Minibinder design against a Methylobacterium DUF6894 protein

The target, a DUF6894 domain-containing protein from Methylobacterium: MTARVYRFHCTDGHVAIIDTLGVRVPSETQLWAFAEQAARLAMERVGRGLDWSDWIVDVHDPRGRRALTLAFKDVRAVVPAPLAA

The starting binder, 84 residues long: QRSFLKKFLSEFLKLISKQLFNDEDVDVEIEKEEEDEEIEEIVREIRRIFRRRRRRRGRRRIRLRFEKFNDEGNGNWIIIRIER

Predicted starting complex, target first:
């Protein structure tokens, strides 16, 4: 398996947050979790008080093709925890 | 590099046209807080997209504001906001 660099852009159709560096993702099965983290980071760093309900994460592969979309409303709350050992 | 922006920007700009201007031709005005090579690259791609879609000068004008947001040494996010 070879890690690839994906871009995790965010938008609501009015504002765009462009991921100019990208994120190395070890496996495609992890894209969903990385997309959730990108949404959490955007909400934390850009504006915790904003209404994010129309926002999506638009994940692009190294060639700029869409690999995944994730609505911010579908991002799970930060789980403190668990290790299932 | 530039290919990772083209598809995303094209779709983003199309949504703006539909939502704000009912698919009317728009002209784009760019506002930047700083000189930045990554911002300039995005601006060039936006201008290319609009030049291909416009047959004459736009009837509506939108202003795009670019802000760079530094993320703890992980490179930069560029935020694009629409101003009217």
């Amino acid at each position: 398996m070879t890690a690839r660099v994906y871009r995790f852009h965010c938008t609501d159709g009015h504002v765009a947050i462009i991921d100019t560096l990208g994120v190395r993702v070890p496996s495609e099965t992890q894209l969903w979790a990385f997309a959730e983290q990108a949404a959490r980071l955007a909400m934390e760093r850009v504006g915790r008080g904003l209404d994010w309900s129309d926002w999506i994460v638009d994940v692009h592969d190294p060639r700029g093709r869409r690999a995944l979309t994730l609505a911010f409303k579908d991002v799970r709350a930060v789980v403190p925890a668990p290790l299932a050992a | 590099q530039r290919s990772f922006l083209k598809k995303f920007l094209s779709e983003f700009l199309k949504l703006i046209s539909k939502q704000l201007f009912n698919d009317e031709d728009v002209d784009v005005e760019i506002e930047k807080e700083e000189e930045d090579e990554e911002i300039e690259e995005i601006v060039r791609e936006i201008r290319r997209i609009f030049r291909r879609r416009r047959r004459r000068r736009g009837r509506r004008r939108i202003r795009l504001r670019f802000e760079k947001f530094n993320d703890e040494g992980n490179g930069n996010w560029i935020i694009i906001r629409i101003e009217r």

The site centers on the target strand from Ala16 to Asp19, whose backbone pairs with the binder's third strand. On one side, the binder's first helix covers target His9, Thr11, Asp58, His60 and the loop at Gly13 to Val15. On the other, the binder meets a target helix bearing Leu41, Ala42, Arg45 and Val46. All structures here are models, and all binding outcomes are predicted from them rather than measured.

Round one makes the swap p.Asn76Gly in a binder loop, where asparagine forms a backbone hydrogen bond to target Thr20. Predicted binding is stronger, and this becomes the running best. Gly76 also pairs backbone to backbone with Thr20, perhaps because glycine's flexibility lets the loop extend the strand pairing.

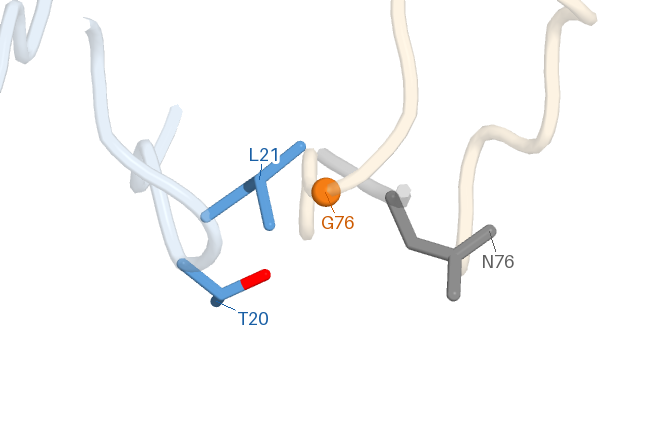
Binder p.Asn76Gly near target Thr20 and Leu21, with the old side chain gray, the new one orange and target residues blue. Throughout, dashed lines are the polar contacts of just the one model drawn; the text counts only contacts that most of the models share.

Round two combines p.Gln19Arg and p.Trp77Leu. Binder Gln19 grazes target Gly13 and His14, while Trp77, on the third strand, lies against target Ile17, Asp19, Leu41, Ala42, Arg45 and Val46. The pair is predicted to impair binding severely and is dropped. Arg19 hydrogen-bonds to target His14 and the Asp12 backbone, but Leu77 reaches only target Arg45. Lost packing seems the likelier cause.

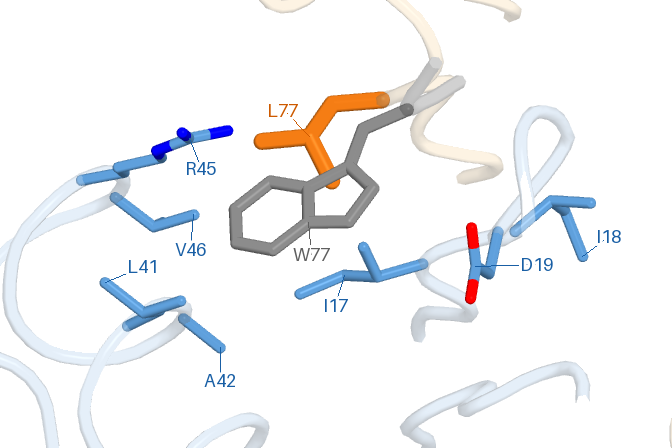
Binder p.Trp77Leu with target Ile17, Asp19, Leu41, Ala42, Arg45 and Val46.

Round three tries p.Phe12Gln, p.Leu20Tyr and p.Gly76Ser. Binder Phe12 covers target Gly13 through Ala16, Leu20 touches target His14, and Gly76 pairs with target Thr20. This design is expected to be a far weaker binder and is discarded. It cannot be placed reliably on the target, so there are no new contacts to read and no way to apportion blame.

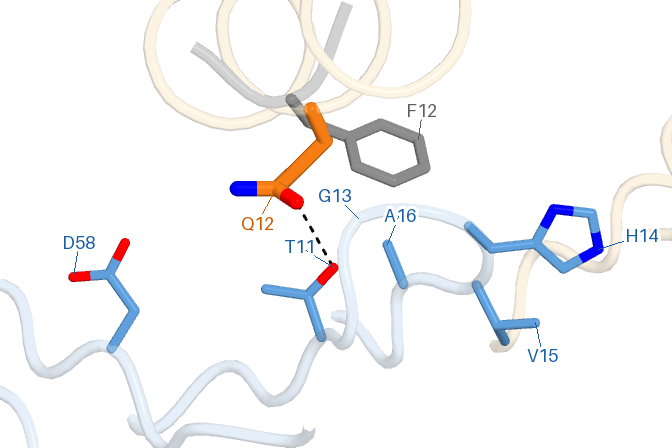
Binder p.Phe12Gln near target Gly13, His14, Val15 and Ala16.

Round four alters the first helix with p.Leu9Lys, p.Glu11Tyr and p.Phe12Asp. Binder Leu9 brushes target Ile18, Glu11 forms a salt bridge with target Arg66 while lying near the like-charged Asp58, and Phe12 covers the target loop. The set is computed to be unfavorable and is not kept. The binder shifts: Lys9 makes no lasting contact, Tyr11 meets target Gly64, Asp12 hydrogen-bonds to target His60, and binder Phe8 leaves target Thr11 and Ala16. Putting charges in place of hydrophobic side chains may unseat the helix.

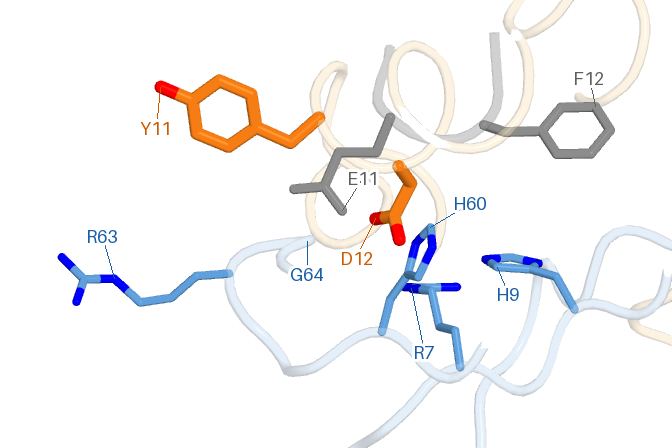
Binder p.Phe12Asp and p.Glu11Tyr, with the old binder laid onto the new pose, near target His9, His60 and Gly64.

Round five takes p.Gln19Arg alone, replacing the glutamine that grazes target Gly13 and His14. Predicted binding is essentially unchanged, so the running best stays. Arg19 only skims target Asp12. This points to the tryptophan swap as the trouble in round two.

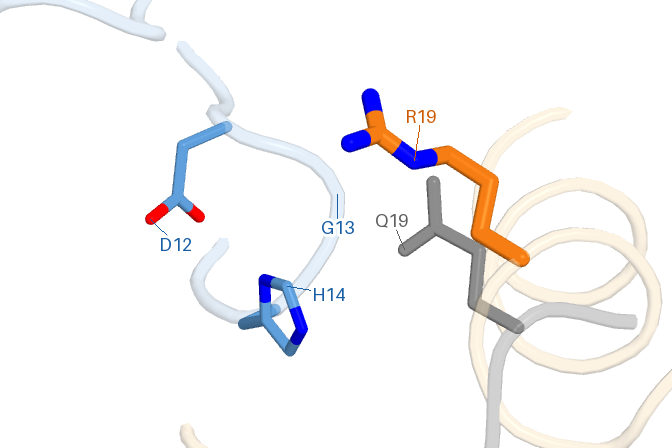
Binder p.Gln19Arg beside target Asp12, Gly13 and His14.

Round six brings p.Leu5Phe, p.Leu20Val and p.Ile80Val. Binder Leu5 lightly touches target Ile18, Leu20 rests on target His14, and Ile80 packs against target Ile18 while pairing with the Ala16 backbone. The set is computed to be neutral and is left behind. Phe5 spreads over target Arg7, His9, Ile18 and Thr20, Val20 loses its contact, and Val80 does what isoleucine did. Gains and losses may cancel.

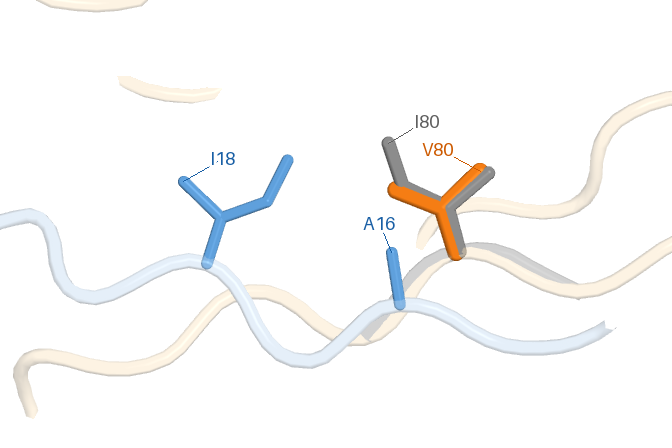
Binder p.Ile80Val with target Ala16 and Ile18.

Round seven pairs p.Leu20Asn with p.Asp71Pro. Binder Leu20 touches target His14, and Asp71, in a loop, forms a salt bridge with target Arg45. Together they are predicted to improve binding, and both enter the running best. Asn20 has no stable contact, but binder Gln19 now hydrogen-bonds to target His14, and Pro71 sits on target Leu41. A stiffer loop with nonpolar packing may outweigh the salt bridge, though neither swap is tested alone.

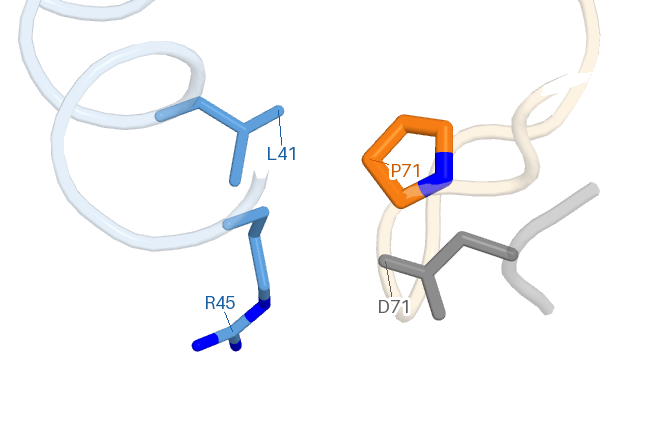
Binder p.Asp71Pro with target Leu41 and Arg45.

Round eight introduces p.Leu15Gln, p.Gly75Thr and p.Ile78Val. Binder Leu15 has no regular partner, Gly75 grazes target Leu21, and Ile78 pairs with the target Ile18 backbone and leans on Thr20. The result is expected to be a stronger binder, and all three carry forward. Gln15 reaches target Gly13, Thr75 still only grazes Leu21, and Val78 keeps the strand pairing. These modest changes do not clearly explain the gain.

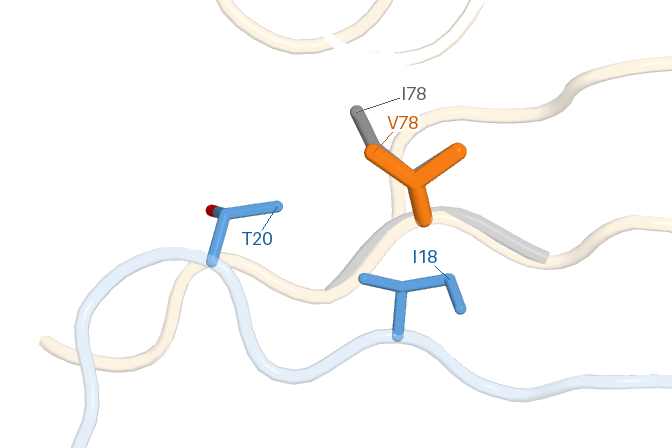
Binder p.Ile78Val with target Ile18 and Thr20.

Round nine combines p.Lys7Pro, p.Gln19Arg and p.Arg59Glu. Binder Lys7 skims target His60 and Gly64, Gln19 hydrogen-bonds to target His14, and Arg59 makes no lasting contact. The combination is computed to be favorable and becomes the running best. Pro7 and Glu59 add no contacts, Arg19 hydrogen-bonds to the target Asp12 backbone and packs on Gly13, and binder Glu11 no longer crowds target Asp58. Since Arg19 was neutral alone earlier, any benefit from it probably depends on the surrounding swaps.

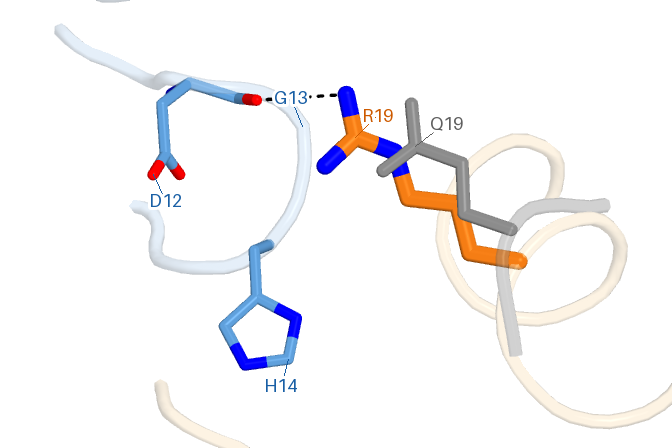
Binder p.Gln19Arg with target Asp12, Gly13 and His14.

Round ten tries p.Lys18Arg, p.Trp77Leu and p.Ile79Met. Binder Lys18 has no steady partner, Trp77 spans target Ile17, Asp19, Leu41, Ala42 and Val46, and Ile79 touches target Val46. Predicted binding is weaker, and the swaps are dropped. Arg18 adds no contact. Met79 extends to target Val15 and Ile17, but Leu77 retains only target Ile17 and Asp19, a loss that methionine apparently cannot offset.

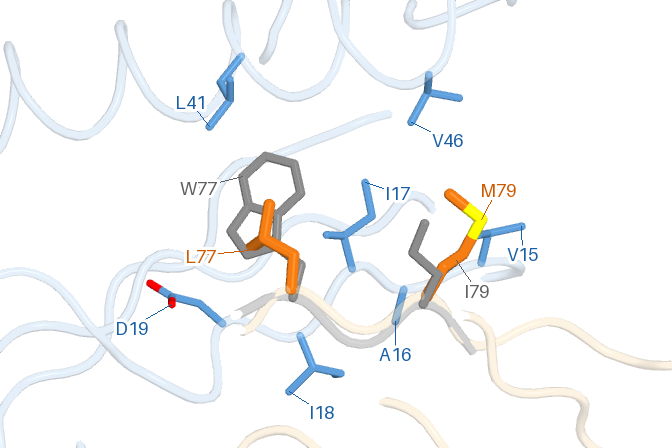
Binder p.Trp77Leu and p.Ile79Met with target Val15, Ile17, Asp19, Leu41 and Val46.

Round eleven makes p.Glu67Gln on the binder's second strand, where glutamate does not engage the target. Predicted binding holds level, and the swap is not adopted. Glutamine finds no partner either, so this charge seems to matter little.

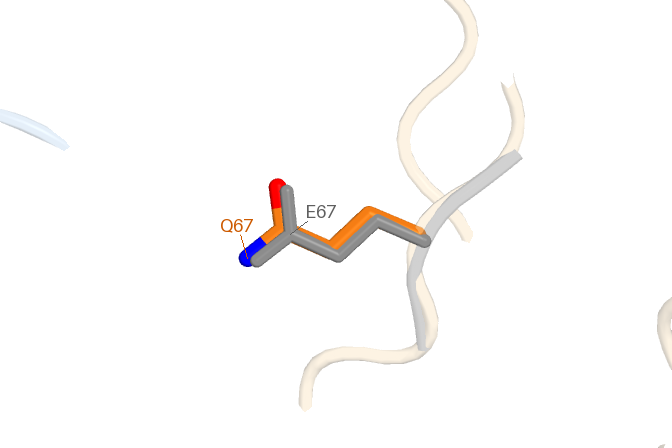
Binder p.Glu67Gln, with no target residue close enough to draw.

Round twelve joins p.Glu24Arg to p.Trp77Leu. Binder Glu24 is a loop residue without stable target contact, while Trp77 bridges the target's strand and helix. The pair is computed to be strongly unfavorable and is set aside. Arg24 gains no partner, Leu77 falls short of the helix, and binder Pro71 loses target Leu41 and its backbone hydrogen bond to Arg45. That side of the interface appears to loosen.

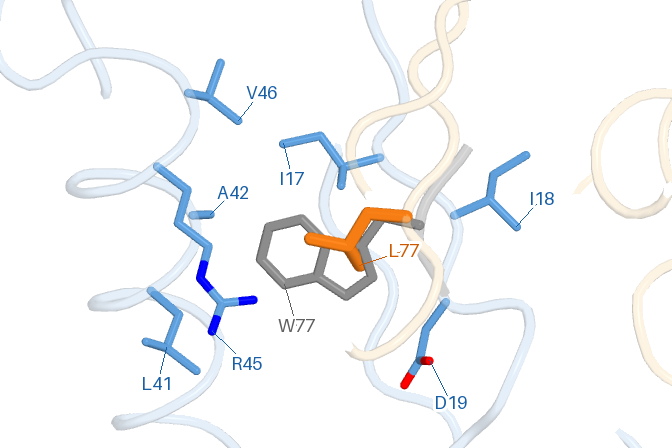
Binder p.Trp77Leu with target Ile17, Asp19, Leu41, Ala42, Arg45 and Val46.

Round thirteen isolates p.Trp77Leu, replacing the ring that lies on target Ile17, Asp19, Leu41, Ala42 and Val46. The swap is predicted to impair binding, so tryptophan stays. Leucine holds only Ile17 and Asp19, and binder Pro71 again loses its hold on target Leu41 and Arg45. Hydrophobicity alone appears insufficient: the broad indole probably both fills the space between strand and helix and steadies the neighboring binder loop.

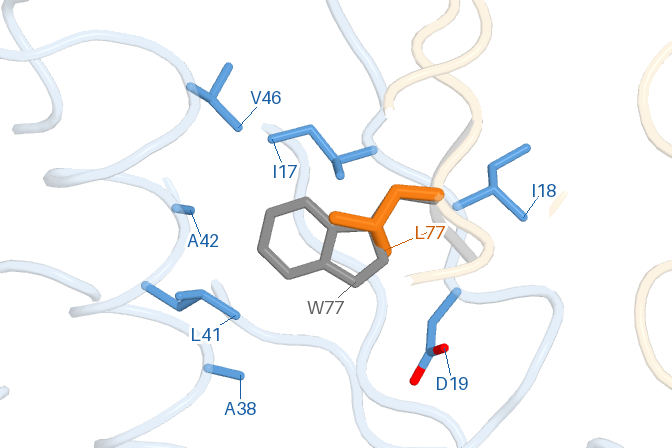
Binder p.Trp77Leu with target Ile17, Asp19, Ala38, Leu41, Ala42 and Val46.

Round fourteen tests p.Arg53Met in the binder's second helix, where arginine has no regular target contact. The design is expected to bind about as well as the running best, which stands. Met53 also lacks a partner, consistent with a position outside the interface.

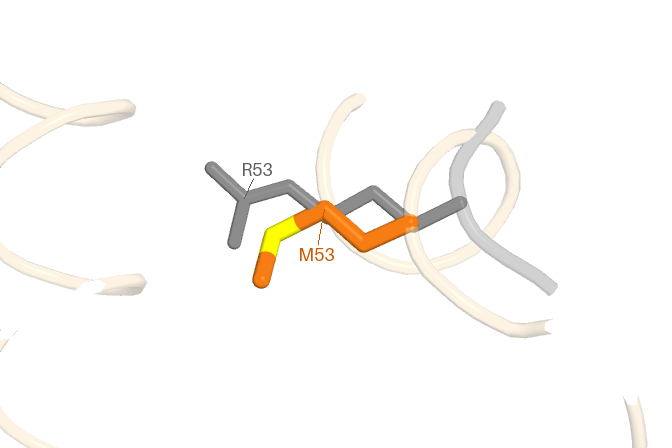
Binder p.Arg53Met, with no target residue close enough to draw.

Round fifteen groups p.Val26Gly, p.Ile39Val and p.Trp77Leu. Neither binder Val26 nor Ile39 steadily touches the target, while Trp77 links its strand and helix. Predicted binding is much weaker, and none is kept. Gly26 and Val39 add no contacts, Leu77 loses the helix, and binder Pro71 and Glu72 leave target Leu41. The contacts do not explain why the drop exceeds that of Leu77 alone.

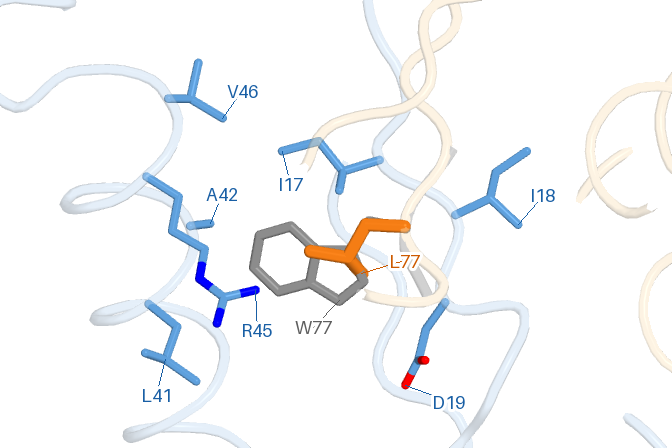
Binder p.Trp77Leu with target Ile17, Asp19, Leu41, Ala42, Arg45 and Val46.

Round sixteen makes p.Ile42Val in the binder's second helix, where isoleucine rests on target Ile18. The swap is computed to make little difference and is not taken up. Valine still reaches Ile18, suggesting that either branched side chain serves.

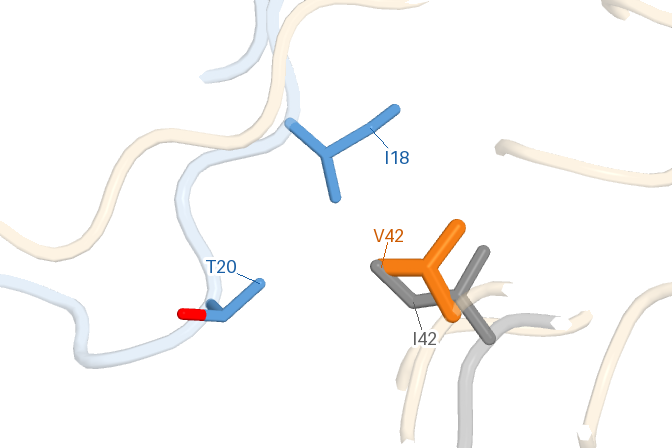
Binder p.Ile42Val with target Ile18 and Thr20.

Round seventeen pairs p.Trp77Leu with p.Ile79Met. Binder Trp77 stretches from target Ile17 and Asp19 to the helix, and Ile79 contacts target Val46. This is expected to be a weaker binder, leaving the running best in place. As in round ten, Met79 adds target Val15 and Ile17 while Leu77 gives up Leu41, Ala42 and Val46. Extra packing nearby seems no substitute for the ring.

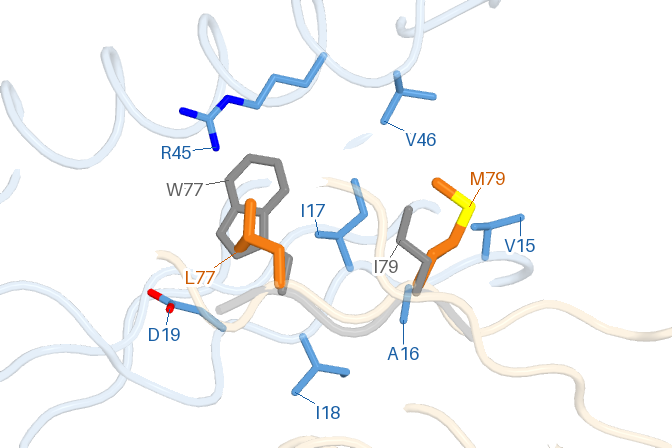
Binder p.Trp77Leu and p.Ile79Met with target Val15, Ile17, Asp19, Arg45 and Val46.

The overall best is the round nine design, which also carries the swaps from rounds one, seven and eight. Its interface is modeled with confidence, and its predicted binding is far stronger than at the start.

Its sequence: QRSFLKPFLSEFLKQISKRNFNDEDVDVEIEKEEEDEEIEEIVREIRRIFRRRRRRRGERRIRLRFEKFNPEGNTGWVIIRIER

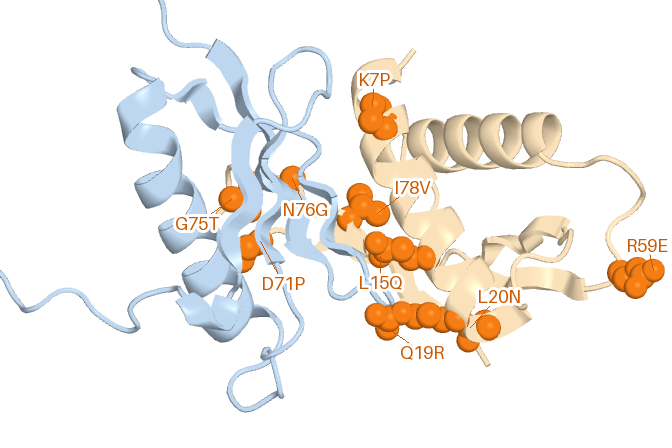
The final complex, with the target pale blue, the binder pale orange and side chains that differ from the start as orange spheres.

For this target, the predictions favor a binder strand that pairs with target Ala16 and Ile18 through branched hydrophobic residues at binder positions 80 and 78, extended to target Thr20 by a glycine at 76. They favor a large aromatic at binder position 77, reaching from target Ile17 to Leu41, Ala42 and Val46. Beside it, the best model has binder Phe69, Pro71 and Glu72 against the target helix, with Glu72 forming the salt bridge to target Arg45.

On the other side, the favored design keeps binder Phe8 over target His9, Thr11 and Ala16, and Phe12 on the Gly13 to Ala16 stretch. Polar Gln15 and Arg19 line the edge of that target loop, and a branched hydrophobic residue at binder position 42 covers target Ile18. The clearest thing to avoid is shrinking binder Trp77 to leucine. Polar or charged replacements for binder Phe12 also look risky, although they are tested only alongside other swaps, and lone changes away from the interface bring no predicted gain.